Biochemist: A single tryptophan sits among the valines and leucines of this site on the plasmid replication, integration and excision activator from Frankiaceae.

The target sequence is: MKIAMILCDAAQVVEGKLYILGGGWNLIGPSPAPSALGILIEVPWDRANSPFTLRLELHDQDGAPAIQPGPAGPQPVRLEAIMETGRPPGLAEGSPLQIPLAVTVPPLTLTAGTRYRWEATMAGEPENDDWNVSFQTRPATPPLTPRAG

The starting minibinder, 86 residues long, is: GYKIKIEVEVEATDVDVEVDVEVVDETSVTVTPVVKKGGKDYSLMHVKLPVPEGGTVNLTLIMPPNENDPKVKVEVKLKLENVPDN

Backbone model:
Amino acid sequence: MKIAMILCDAAQVVEGKLYILGGGWNLIGPSPAPSALGILIEVPWDRANSPFTLRLELHDQDGAPAIQPGPAGPQPVRLEAIMETGRPPGLAEGSPLQIPLAVTVPPLTLTAGTRYRWEATMAGEPENDDWNVSFQTRPATPPLTPRAG
Amino acid sequence: GYKIKIEVEVEATDVDVEVDVEVVDETSVTVTPVVKKGGKDYSLMHVKLPVPEGGTVNLTLIMPPNENDPKVKVEVKLKLENVPDN
């Protein structure tokens, strides 16, 4: 299993293909704004038609889950997806499956001047240091202070 | 041509969940879950994915609804089948 993940302003899947808009940033906010993860999952040929579990979680700079308000109190920013898909018609035997996935992240209330990291894990797979993407929030806007004189 | 058939099952504790599944084109869907409690909507991460022609995609989204009770989860189970259009 391999995962490539890009943080962006928006991502879509259209005609079975991943479209990424506004990628390549790692500095945002601090005001809440929508964002997205464009994800490409590579599944080995012999693991088609077998369920796999992807977990995405946002962590702060201390490695703790980032927390947002939820319907029953504060909750982590987390998604767990169990997926099962077959081989596309015409794919040559032994070829890996390419699964595009776009995850839209609602505007989050994050702490200013703070580093964050999206981490992906796959159940039953070793942790992989390449399956993450980091960003940071701008410092809080200082009060306007006139120049002396 | 092809069309995508959609089956949705939701299991949730103490919240209402509405799931919108938009067929973007013959091979692509957007799944948008919204959790509702106390007259408020809580937007969750939503997922966009392919459903190949002639294929079936089973998808279960699991989201914890409560940091103080991690045993309480929202599960959205989808079966997406892309079958010939008769």

How do they fit together?

Structural biologist: All structures and binding changes here are computed predictions, not measurements. Two binder strands pair with target strands, one along A102 and T104, the other along E80, I82 and E84. Binder M45 reaches that tryptophan, target W118.

Biochemist: What does the binder replacement L49→G do?

Structural biologist: It is expected to hurt badly. L49 only grazes target V13, M83, P100 and L101, yet with glycine the binder cannot be placed reliably. Glycine probably loosens a strand needed for pairing. The start remains our reference, the best design so far.

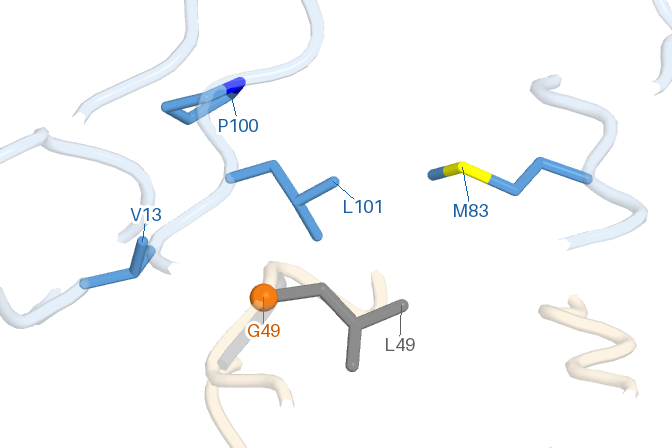
L49→G beside target V13, M83, P100 and L101, with the old side chain gray, the new residue orange and the target blue. Dashes in these pictures mark polar contacts in a single prediction; only those that persist from model to model count as bonds in the text.

Biochemist: And K48→S, next door?

Structural biologist: That mutant ranks higher and becomes the reference. Lysine hydrogen-bonds to the backbone of target A11; serine bonds to that of V13 and rests against Q12 and V13, keeping the backbone pairing with A102. A short polar group may fit this spot more comfortably.

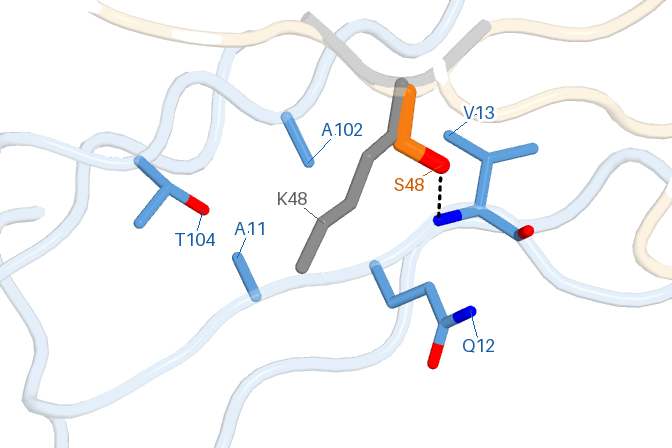
K48→S with target A11, Q12, V13, A102 and T104.

Biochemist: What about G55→V/M63→Y?

Structural biologist: The pair is expected to help, and both join the reference. Neither old residue keeps a steady target contact, whereas V55 meets target G86 and Y63 meets L79. Both plausibly bury more surface along the paired strand, but their contributions can't be separated.

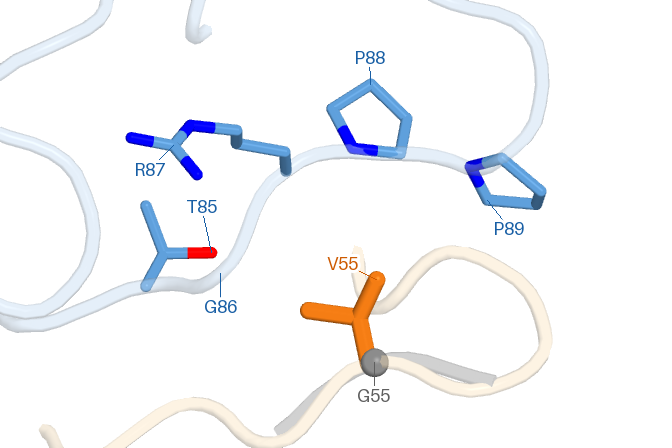
G55→V beside the target loop from T85 to P89.

Biochemist: How does L44→V/I62→M compare?

Structural biologist: It ranks lower. Position 44 still skims target T104 and P106. M62 keeps the backbone pairing with target E80 and adds packing against E80 and I82, but binder T56 loses its backbone bond to target G86. Losing isoleucine's preference for strands might matter, though either replacement could be responsible.

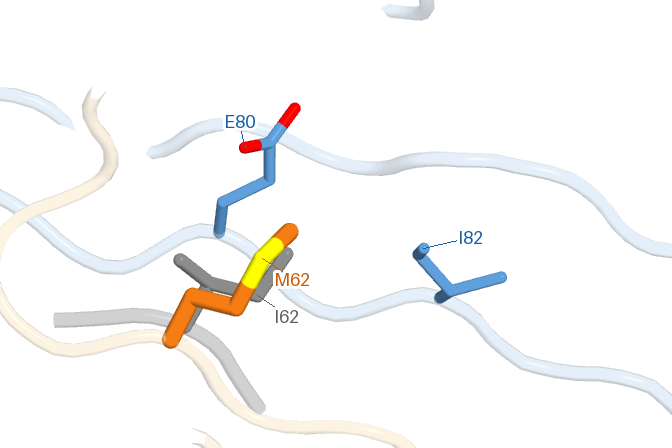
I62→M with target E80 and I82.

Biochemist: Does S43→P change anything?

Structural biologist: The ranking hardly moves, so serine stays. Both residues just brush target P106, and proline's restricted backbone seems tolerated here.

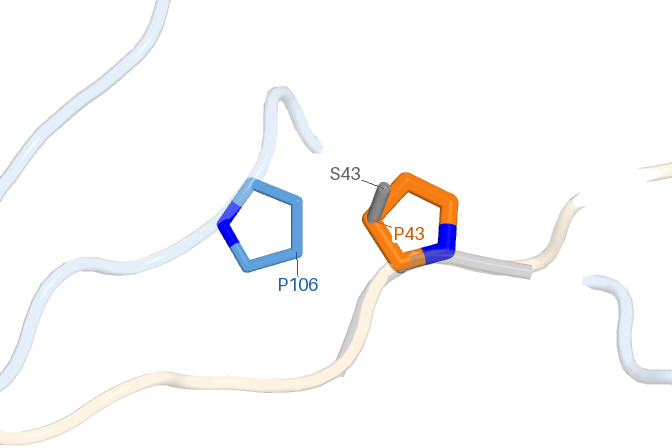
S43→P beside target P106.

Biochemist: What happens with M45→I/I62→Y?

Structural biologist: This mutant ranks far lower. Methionine lies in a largely hydrophobic pocket formed by target V77, R78, L79, V103, V105 and W118; the shorter, branched isoleucine retains only L79. Y62 adds packing against target E80 and I82, while binder T56 again loses its bond. Poor pocket fit is plausible, but the tyrosine may contribute too.

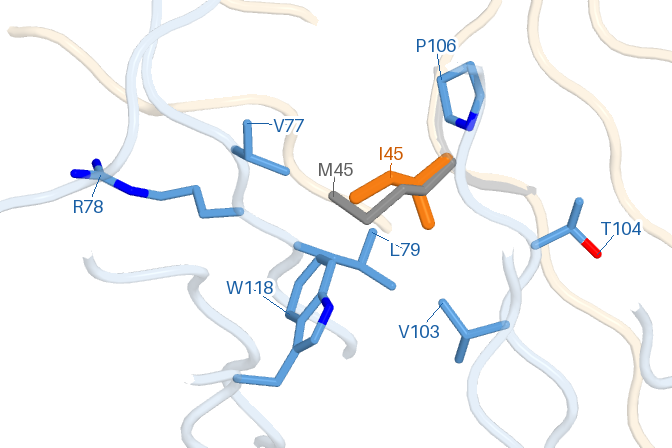
M45→I among target V77, R78, L79, V103 and W118.

Biochemist: And V24→Y?

Structural biologist: It comes out about level with the reference. Valine sits against target V14, while tyrosine only grazes Q12 and V14, so close packing here looks dispensable.

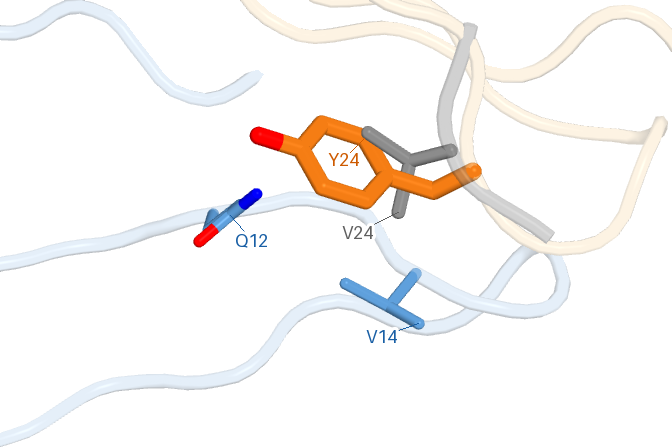
V24→Y with target Q12 and V14.

Biochemist: What about T30→V?

Structural biologist: No real change is expected. Swapping a hydroxyl for a methyl preserves the branched shape, and either residue makes only glancing contact with target Q12.

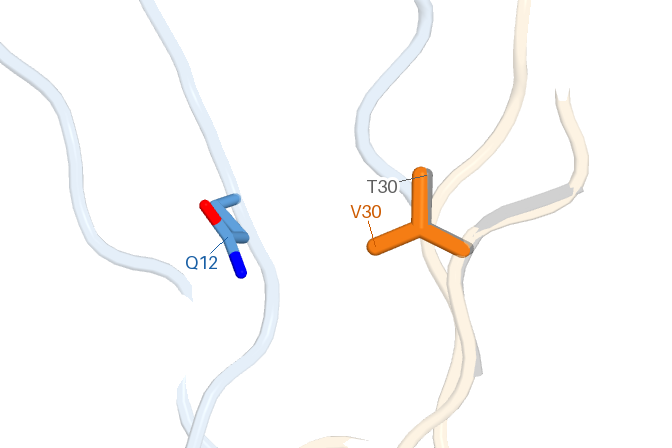
T30→V beside target Q12.

Biochemist: Where does Y42→V/P52→L land?

Structural biologist: It ranks about the same. Tyrosine covers target G70 and P71, whereas valine scarcely reaches P71. Leucine takes over proline's contact with target P88. The ring seems unnecessary, unless other changes compensate, such as a new bond from binder K37 to the target P71 backbone.

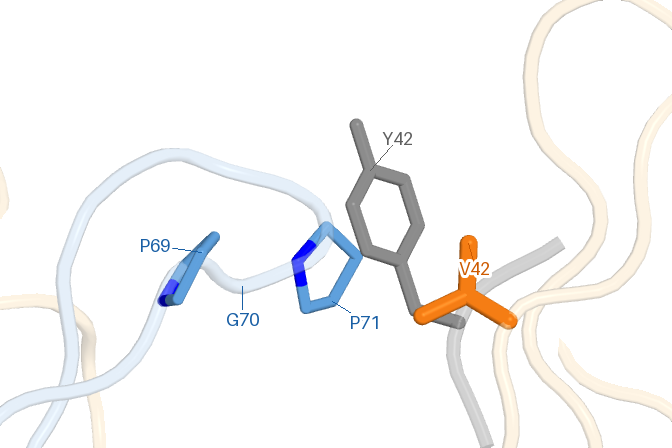
Y42→V with target P69, G70 and P71.

Biochemist: How about L49→F?

Structural biologist: That is expected to be neutral, so leucine stays. Phenylalanine turns a light touch on target M83 into firmer packing, without benefit. Taken with the glycine mutant, this suggests the position needs a substantial side chain to support the strand, with little reward for extra bulk.

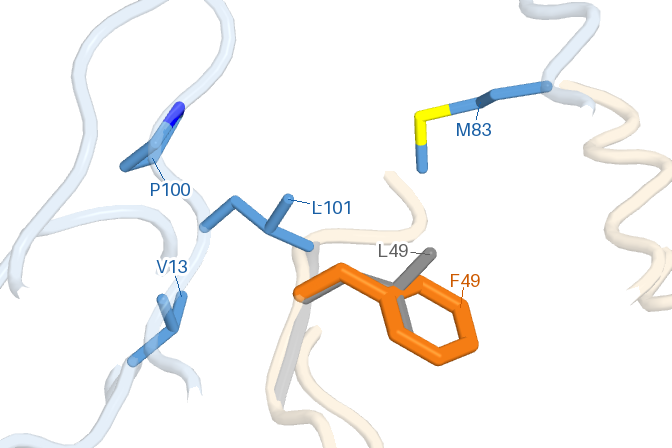
L49→F among target V13, M83, P100 and L101.

Biochemist: What does M45→P/H46→S do?

Structural biologist: It roughly ties with the reference and isn't kept. Proline gives up methionine's pocket for target P106. Serine loses histidine's packing and extra hydrogen bond to target T104, but preserves the backbone pairing. The contacts don't explain why these losses cost so little; perhaps proline's rigidity compensates.

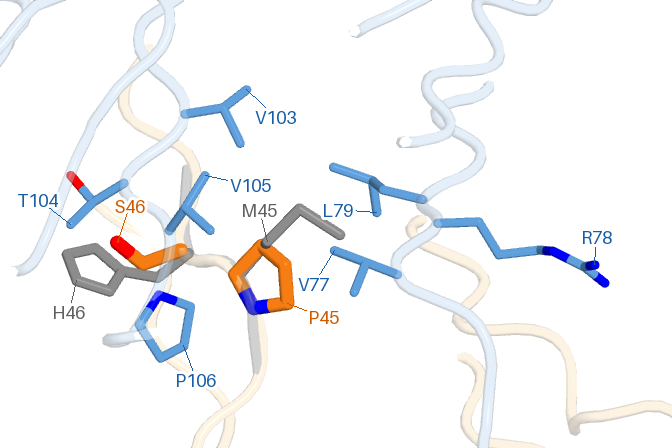
M45→P/H46→S with target V77 to L79 and V103 to P106.

Biochemist: And H46→S/V47→I?

Structural biologist: That combination is expected to hurt. S46 again keeps only the backbone pairing with target T104, and position 47 shifts from target L101 to L79 and V103. Binder S48 also loses its packing against target Q12. Isoleucine may nudge the strand, but serine was tolerated alongside a different partner, so neither can be singled out.

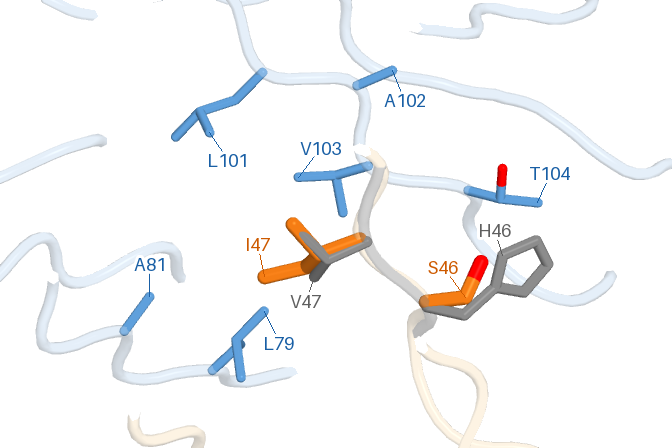
H46→S/V47→I with target L79, A81 and L101 to T104.

Biochemist: How does K37→L/N58→H fare?

Structural biologist: Its rank is essentially unchanged. Leucine leans on target P71 as lysine does, and histidine keeps asparagine's backbone bond to target E84, an interaction that doesn't use the side chain.

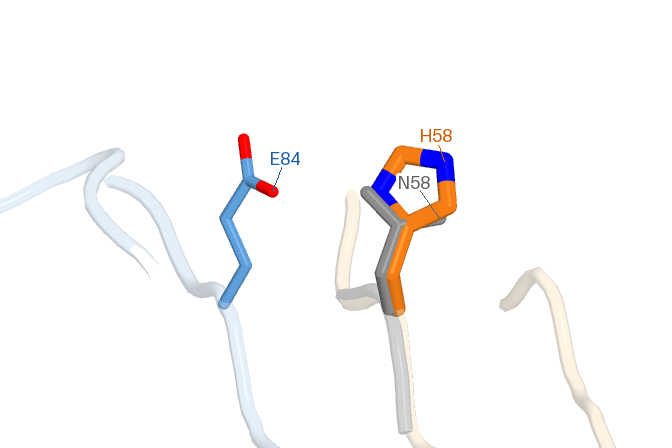
N58→H beside target E84.

Biochemist: What about E67→W?

Structural biologist: It is expected neither to help nor to hurt. Glutamate forms a salt bridge with target R55 and touches R78; tryptophan lies against both arginines. Aromatic packing may offset the lost charge pair, or neither may matter much.

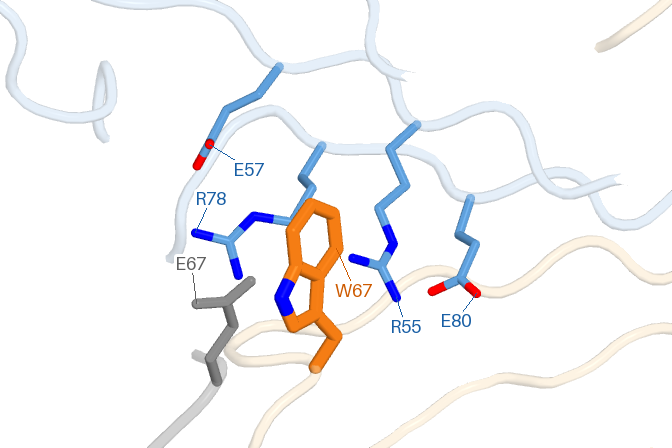
E67→W with target R55, E57, R78 and E80.

Biochemist: And M45→G?

Structural biologist: This one ranks lower. Glycine vacates the pocket around target W118 and only skims T104 and P106. Since the proline mutant also leaves that pocket yet holds its rank, the cost may reflect a looser loop as well as lost packing.

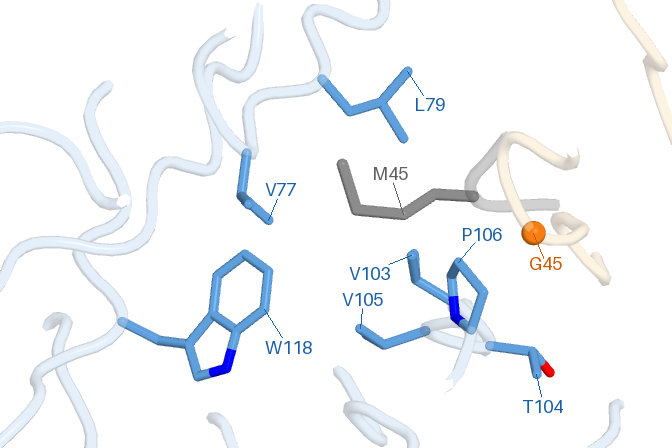
M45→G among target V77, L79, V103 to P106 and W118.

Biochemist: What does P65→L do?

Structural biologist: It ranks higher and is carried forward. Proline brushes target Q75, P76 and R78, while leucine lies lightly along P71 to Q75. Binder P64 gains packing against target P76, and binder L49 against target M83. Leucine's own contacts are faint, so removing proline may help by letting the loop resettle. Binder T56 loses its bond to target G86 here too, so that loss alone is unlikely to explain the earlier declines.

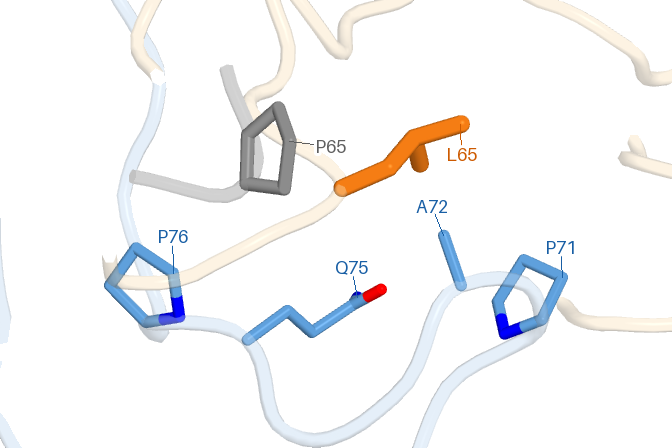
P65→L with target P71, A72, Q75 and P76.

Biochemist: Which design ranks highest overall?

Structural biologist: The one carrying K48→S/G55→V/M63→Y/P65→L. It ranks far higher than the start, with a confidently predicted interface.

Its sequence is: GYKIKIEVEVEATDVDVEVDVEVVDETSVTVTPVVKKGGKDYSLMHVSLPVPEGVTVNLTLIYPLNENDPKVKVEVKLKLENVPDN

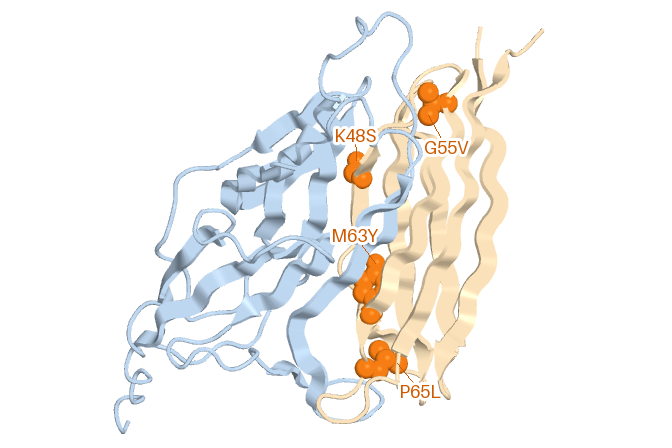
The final complex, with the target pale blue, the binder pale orange and side chains that differ from the start as orange spheres.

Biochemist: So what does this target want from a binder?

Structural biologist: The predictions favor two well-supported strands: binder positions 46 and 48 pair with target T104 and A102, and 58, 60 and 62 with target E84, I82 and E80. They favor a small hydrogen-bonding serine at 48 and a sizeable hydrophobic residue, leucine or phenylalanine, at 49. Valine at 55 and tyrosine at 63, taken together, extend the packing to target G86 and L79, and leucine is preferred to proline at 65. Methionine at 45 fills the hydrophobic pocket, although proline is tolerated alongside S46.

They disfavor glycine at 45 and especially at 49. The combinations L44→V/I62→M, M45→I/I62→Y and H46→S/V47→I are also best avoided, which makes keeping V47 and I62 the cautious choice. The replacements tried at binder positions 24, 30, 37, 42, 43, 52, 58 and 67 make little predicted difference.